Target, a MoaD/ThiS family protein from a Candidatus Bathyarchaeota archaeon (possibly one domain of it): MIIVRVHFLFNLRSIVGEKEVLLKLENGSTIKDLMRLLIRQYGEKLEKSLRIKDGKSDLSITILVNGRNIDFIKGFETPLFNGDVVSIVPPAGGG

Starting design, an 84-residue minibinder: SADLRILLAAFRGLKALPEPPKGTMRVARKVFWATVDEYKNLPDPVVGQILDKYARRLHRAKTAREEIQVMVDFHEELIAHLEQ

Predicted complex (target, then binder):
Amino acid sequence: MIIVRVHFLFNLRSIVGEKEVLLKLENGSTIKDLMRLLIRQYGEKLEKSLRIKDGKSDLSITILVNGRNIDFIKGFETPLFNGDVVSIVPPAGGG
Amino acid sequence: SADLRILLAAFRGLKALPEPPKGTMRVARKVFWATVDEYKNLPDPVVGQILDKYARRLHRAKTAREEIQVMVDFHEELIAHLEQ
Repeated sequence: MIIVRVHFLFNLRSIVGEKEVLLKLENGSTIKDLMRLLIRQYGEKLEKSLRIKDGKSDLSITILVNGRNIDFIKGFETPLFNGDVVSIVPPAGGG
Repeated sequence: SADLRILLAAFRGLKALPEPPKGTMRVARKVFWATVDEYKNLPDPVVGQILDKYARRLHRAKTAREEIQVMVDFHEELIAHLEQ
């Protein structure tokens, strides 16, 4: 098991009701696995905001792992490790 | 604010790279505008001036390195104002 810290930036906090959360994931988990867990926990409001398509980040959100955008790693297939900090930035325009 | 400091660290990390990865600047611009959107309705005229100043600087930037520097300077000045 690994533990990751998720930061919800700006208006995303209002949608999820928290600014950050600690989540347990299995070893070998990816951003895709993390997003599935978050949608399960926070439901339809978060799913609509995150617009996940075909394992790639949508035009509407930005996801950082330890300050690096996942688009520069492996997108939603980016592997996660114990102690990773994941920051989710909502789209401009209140999306 | 903690959010602005997270983003500042990300832009400083991007600045430190010798060559930004392909697609880097499209994402960096989205993050810049997310910050602008978050603060655009704050009833603080100095914040409004900071947002306008750096939006214009970003528009005038000619290279990726110039754009990254604008993004760093923007978050630094915004943080400095909001934290006194």

The target's site includes a loop bearing L9 and F10, nearby R13, a surface running from L59 to F72, and the tail from V89 to G93. The binder faces it mainly with its first two helices. All structures and effects on binding here come from computation rather than experiment. Edits always refer to the binder.

## Candidate 1

Q: What does K30R/Y39H do to the starting design?

A: Predicted affinity is about the same, so the start remains the current lead. In helix 2, K30 only grazes target L59, whereas R30 hydrogen-bonds to its backbone and rests against target S60, with no evident net gain. Position 39 skims target F10 either way.

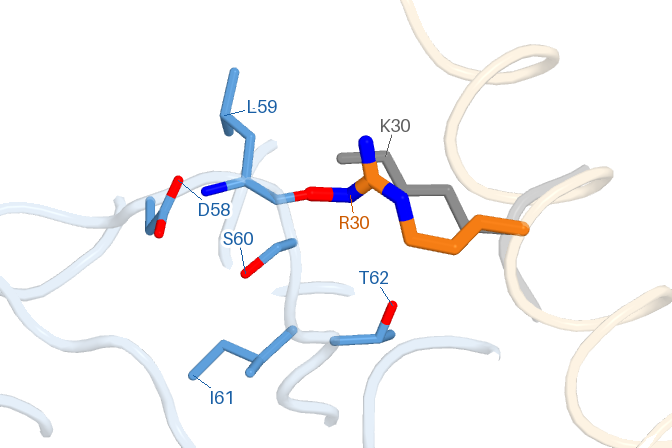
K30R beside target L59, S60 and T62, with the old side chain gray, the new one orange and target residues blue. In every panel, a dashed line is a polar contact in that particular model; the text counts only contacts that most of the models share.

## Candidate 2

Q: How does L7H/D37P fare?

A: It comes out behind in the prediction, with no reliable bound arrangement. L7 in helix 1 had nestled against target L9 and F10, and D37 in helix 2 had hydrogen-bonded to the target's G93 backbone. Histidine may be too polar for that patch, and proline may distort the helix; either could be responsible.

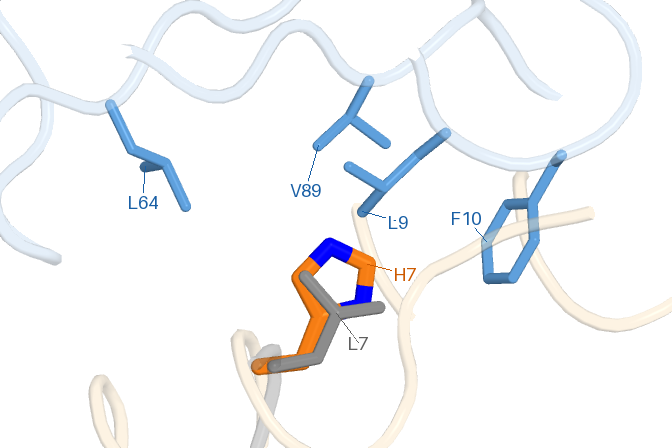
L7H near target L9 and F10, overlaid on the earlier pose.

## Candidate 3

Q: What follows from V27T/E38Y, both in helix 2?

A: The modelled interface improves greatly, making this the current lead. V27 only brushed target T62, N69 and D71; similarly sized T27 has a hydroxyl and hydrogen-bonds to N69. Y38 keeps glutamate's contact with target F10 and adds N11. Neighbouring contacts also shift. The hydrogen bond is a plausible contributor, but the edits are not tested separately.

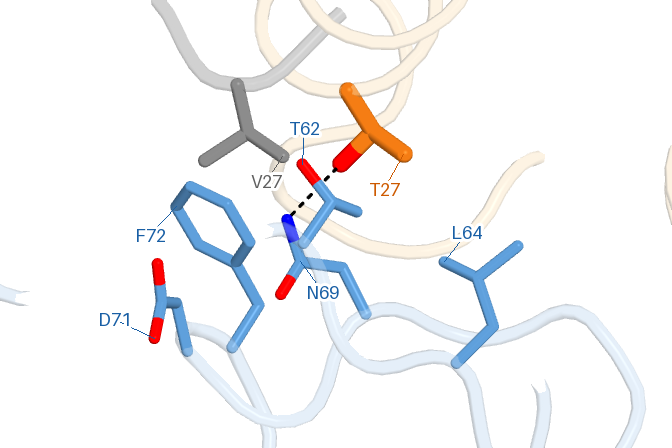
V27T among target T62, N69, D71 and F72.

## Candidate 4

Q: What happens with L17E/Y38E?

A: It scores far below the current lead. Loop residue 17 goes from grazing target R68 to forming a salt bridge with it, while E38 keeps target F10 but gives up N11. Elsewhere, binder T27 loses its bond to target N69 and binder T35 leaves target F10. These losses may outweigh the bridge.

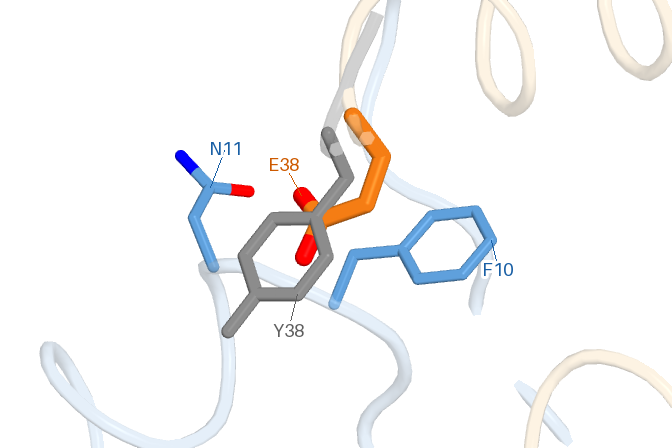
Y38E beside target F10 and N11.

## Candidate 5

Q: And Y38E/E67M?

A: Predicted affinity is higher, and the current lead becomes the start plus V27T/E67M. Position 38 again drops target N11 and retains F10, so tyrosine appears dispensable. Position 67, in helix 4, has no lasting target contact as either residue. The contacts do not explain the gain.

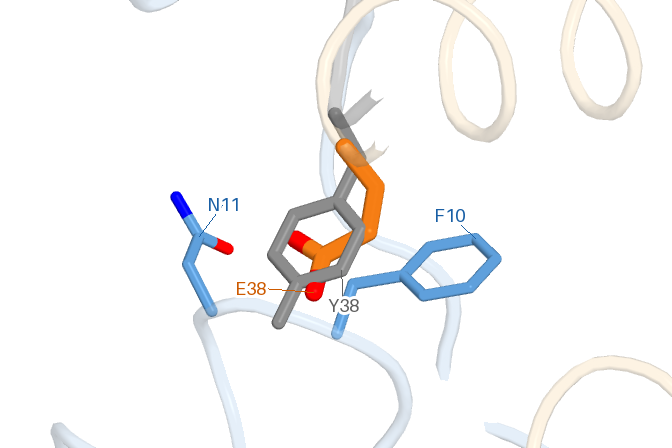
Y38E with target F10 and N11.

## Candidate 6

Q: How does L14Q/T27L compare?

A: The modelled interface deteriorates sharply. L14 in helix 1 lay against target G67, a contact that polar Q14 does not hold. L27 still touches target N69 but has no hydroxyl to bond with it. Both losses could matter.

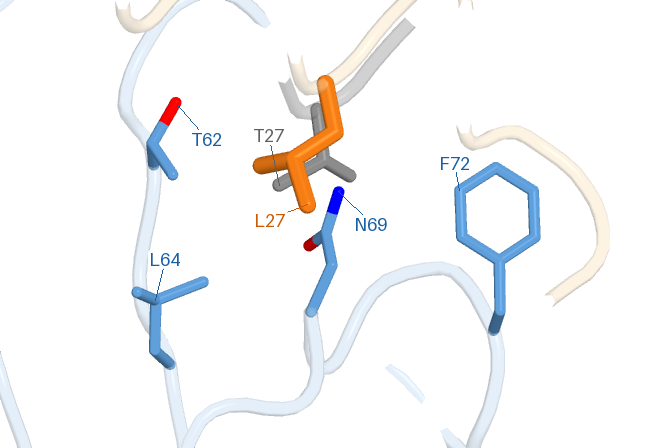
T27L near target T62, L64, N69 and F72.

## Candidate 7

Q: What is the effect of R57K?

A: The prediction is essentially unchanged, and the current lead stays. This helix 3 position keeps its positive charge, and neither side chain steadily engages the target.

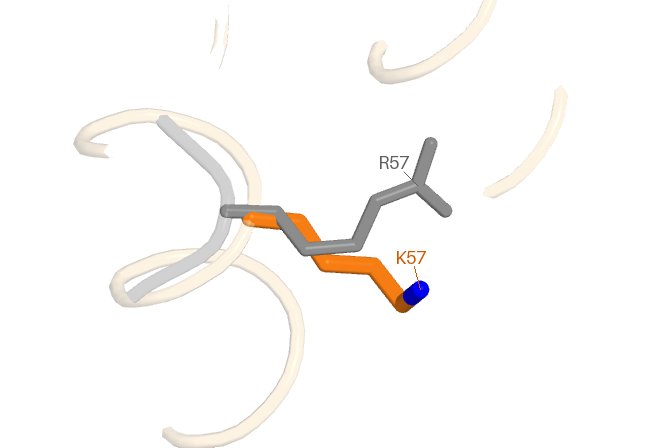
R57K, with no target residue close enough to draw.

## Candidate 8

Q: Where does L14A/A34I land?

A: Far behind in the prediction. A14 loses leucine's contact with target G67. In helix 2, I34 turns alanine's glancing contacts with target F10, V89 and A92 into firmer packing, but binder T35 and D37 lose their packing on target F10 and A92, respectively. Either the shortened residue 14 or crowding around 34 could be costly.

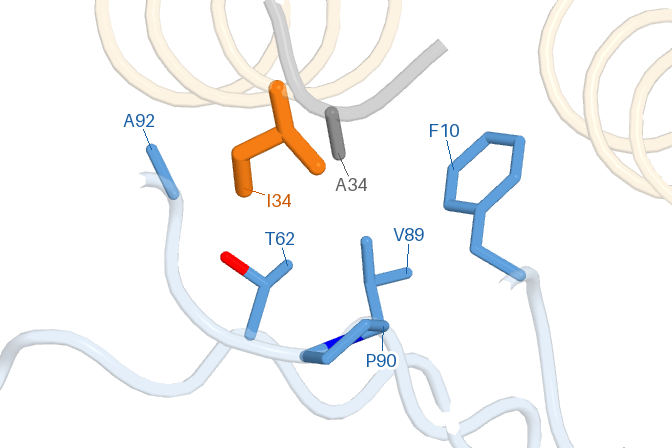
A34I among target F10, V89, P90 and A92.

## Candidate 9

Q: What about A34I/D37W?

A: It scores level with the current lead and is not kept. I34 fills space against target F10, V89, P91 and A92. W37 lies along target A92 and G93, giving up aspartate's hydrogen bond to the G93 backbone. Since isoleucine is tolerated here, L14A is the likelier cause of candidate 8's drop, though D37W could be compensating.

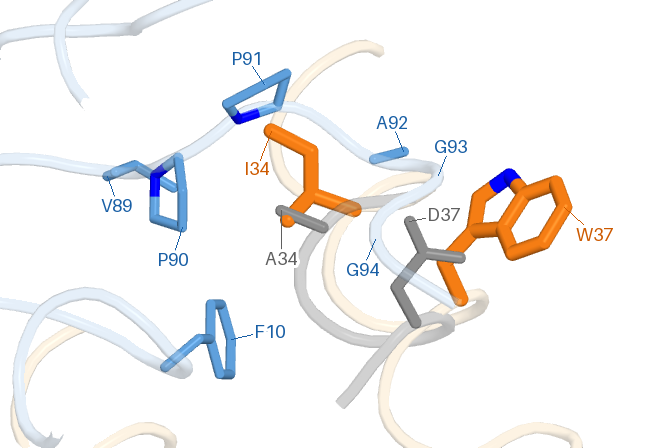
A34I/D37W beside target F10 and the tail from V89 to G94.

## Candidate 10

Q: What does A2K do?

A: Predicted affinity holds steady, leaving the current lead in place. At the start of helix 1, A2 just reaches target K19. Lysine also brushes target R13, E18 and E20, but forms no salt bridge with either glutamate.

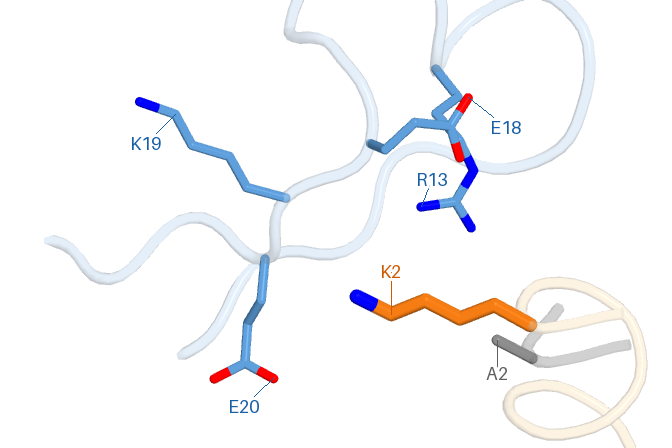
A2K near target R13, E18, K19 and E20.

## Candidate 11

Q: How does D3Y perform?

A: It is predicted to weaken binding greatly. D3 in helix 1 sits against target L9 and F10, hydrogen-bonds to the F10 backbone and forms a salt bridge with target R13. Tyrosine keeps the packing and contacts R13, even hydrogen-bonding to it, but loses the backbone bond and the charge pairing. A compact carboxylate seems to suit this spot much better.

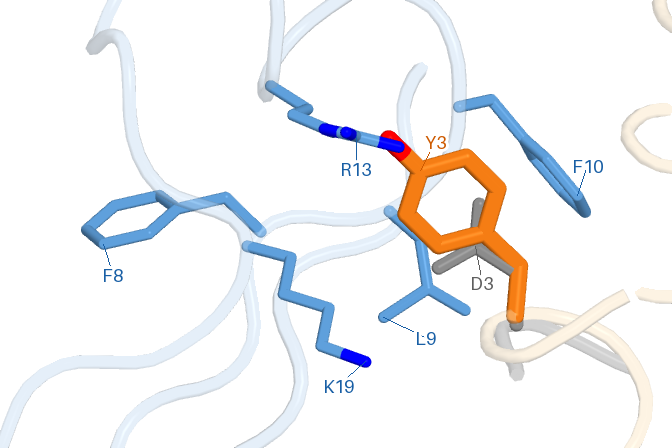
D3Y beside target L9, F10 and R13.

## Candidate 12

Q: What comes of D3E/L14E?

A: It scores far below the current lead, and no dependable pose emerges. E3 retains the charge but may be too long for aspartate's bonds to target F10 and R13. E14 puts a charge where leucine met target G67. Their separate effects are unknown.

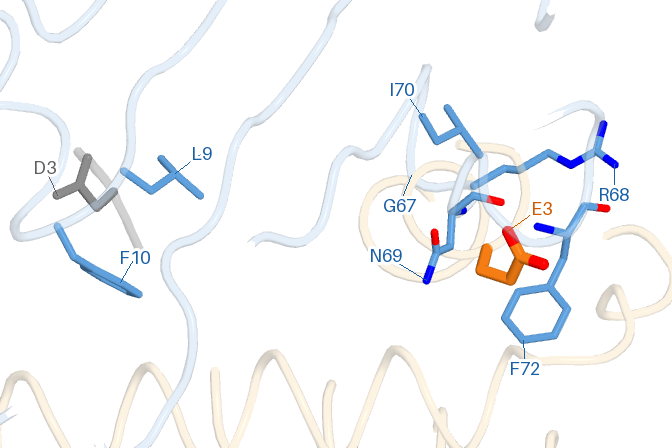
D3E overlaid on the earlier pose, with target residues including L9 and F10.

## Candidate 13

Q: How does A34P turn out?

A: Predicted affinity is lower. Proline presses against target F10 and V89 through A92, where alanine made only light contact, and binder K30 gains a salt bridge with target D71. The added contacts do not explain the decline; proline, lacking a backbone NH, may strain helix 2.

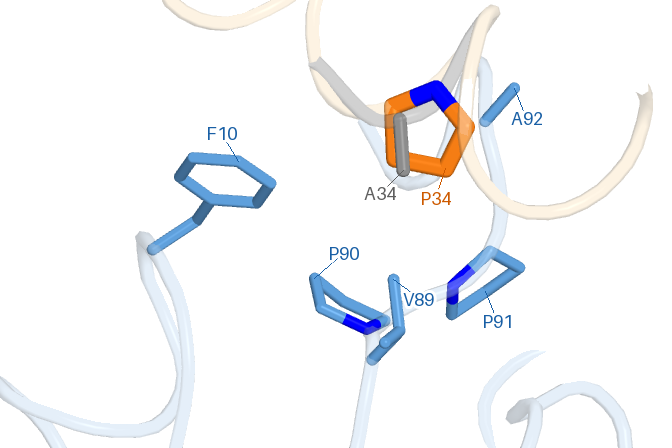
A34P among target F10, V89, P90, P91 and A92.

## Candidate 14

Q: What does K30I change?

A: The modelled interface is no better or worse, so the current lead stands. Lysine skims target L59, T62 and D71, while isoleucine settles on T62. A positive charge here appears unnecessary.

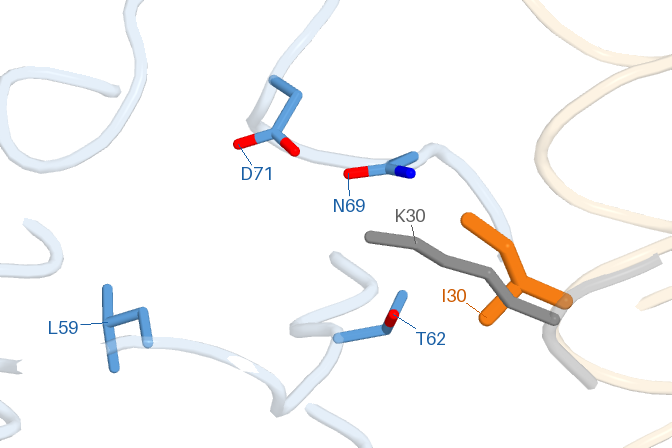
K30I near target L59, T62, N69 and D71.

## Candidate 15

Q: What is the result of D3Y/L7V?

A: It comes out far behind in the prediction and cannot be placed confidently on the target. D3Y alone already cost D3's bonds to target F10 and R13. Shortening L7 may further loosen the hold on target L9 and F10, but that effect is not isolated.

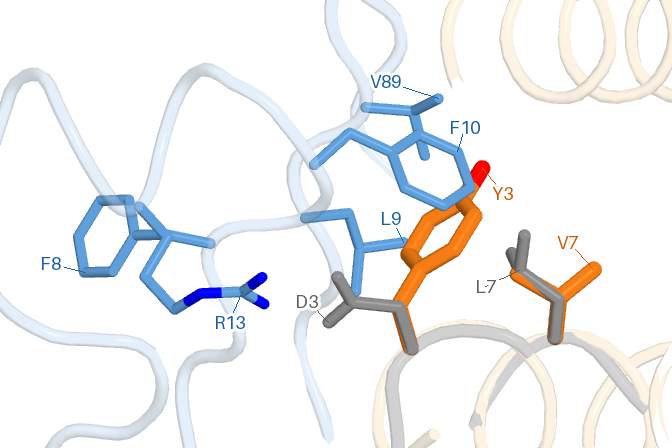
D3Y/L7V near target L9, F10 and R13, overlaid on the earlier pose.

## Candidate 16

Q: How does K30F fare?

A: Predicted affinity is much lower. Phenylalanine rests on target S60 in place of lysine's light contacts with L59, T62 and D71. Isoleucine was tolerated, as was arginine alongside Y39H, so the rigid, bulky ring is a likelier problem than the lost charge.

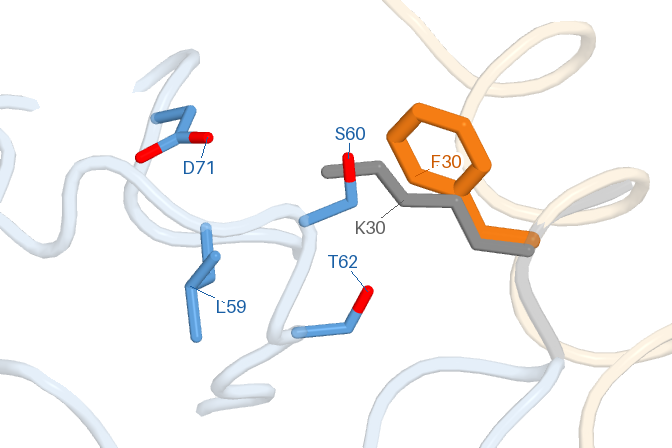
K30F beside target L59, S60, T62 and D71.

## Candidate 17

Q: What does L17E do by itself?

A: It is predicted to strengthen binding and becomes the current lead. L17 had no stable target contact, while E17 forms a salt bridge with target R68. Binder L14 and P21 move from target G67 and R68 onto F72, which binder T27 also contacts. Candidate 4 had the same bridge and differs in sequence only by lacking E67M, but it lost T27's bond to target N69, which survives here. The bridge's benefit therefore seems to depend on context.

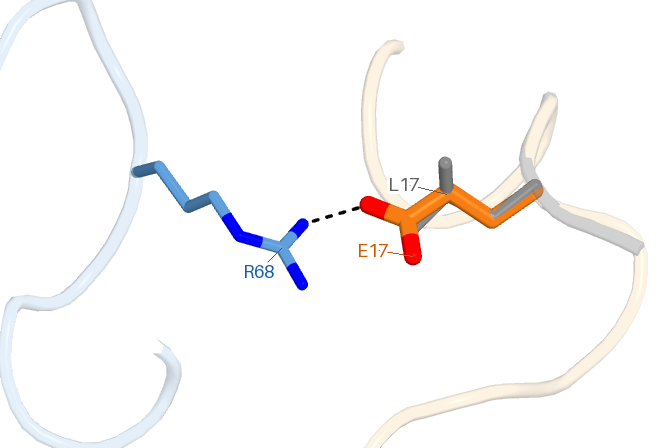
L17E with target R68, the old binder overlaid on the new pose.

## The resulting design

The best design carries L17E/V27T/E67M and scores far above the start, with a confidently predicted interface.

Its sequence: SADLRILLAAFRGLKAEPEPPKGTMRTARKVFWATVDEYKNLPDPVVGQILDKYARRLHRAKTAREMIQVMVDFHEELIAHLEQ

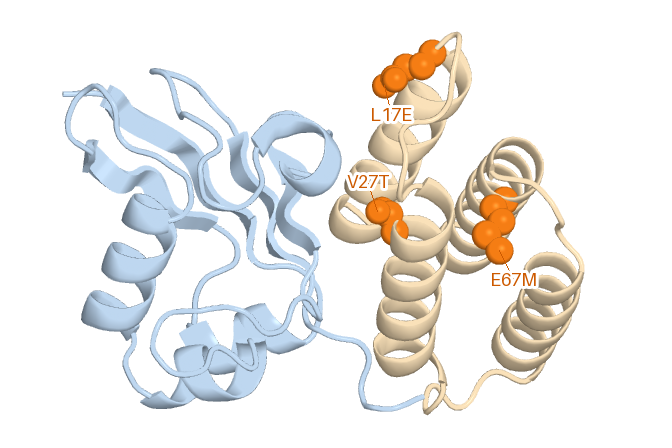
The whole complex, with the target pale blue, the binder pale orange and side chains that differ from the start as orange spheres.

## What this target wants

Around target L9, F10 and R13, the predictions favor aspartate at binder position 3, the best-supported requirement, and hydrophobic leucine at 7. Binder L4, T35 and E38 complete the packing around target F10.

Across the site, they favor a small hydrogen-bonding threonine at binder 27 for target N69, glutamate at 17 for target R68, and leucine at 14, which joins binder P21 against target F72. Every replacement of L14 accompanies a large predicted loss, though always with a second edit. Binder M67 belongs to the favored combination for reasons the contacts leave open.

Binder positions 2, 30, 37 and 57 accept some substitutions without predicted gain. The predictions argue against aromatic rings at 3 and 30, proline within helix 2, and probably polar residues at 7 and 14. Extra contact alone does not ensure higher predicted affinity.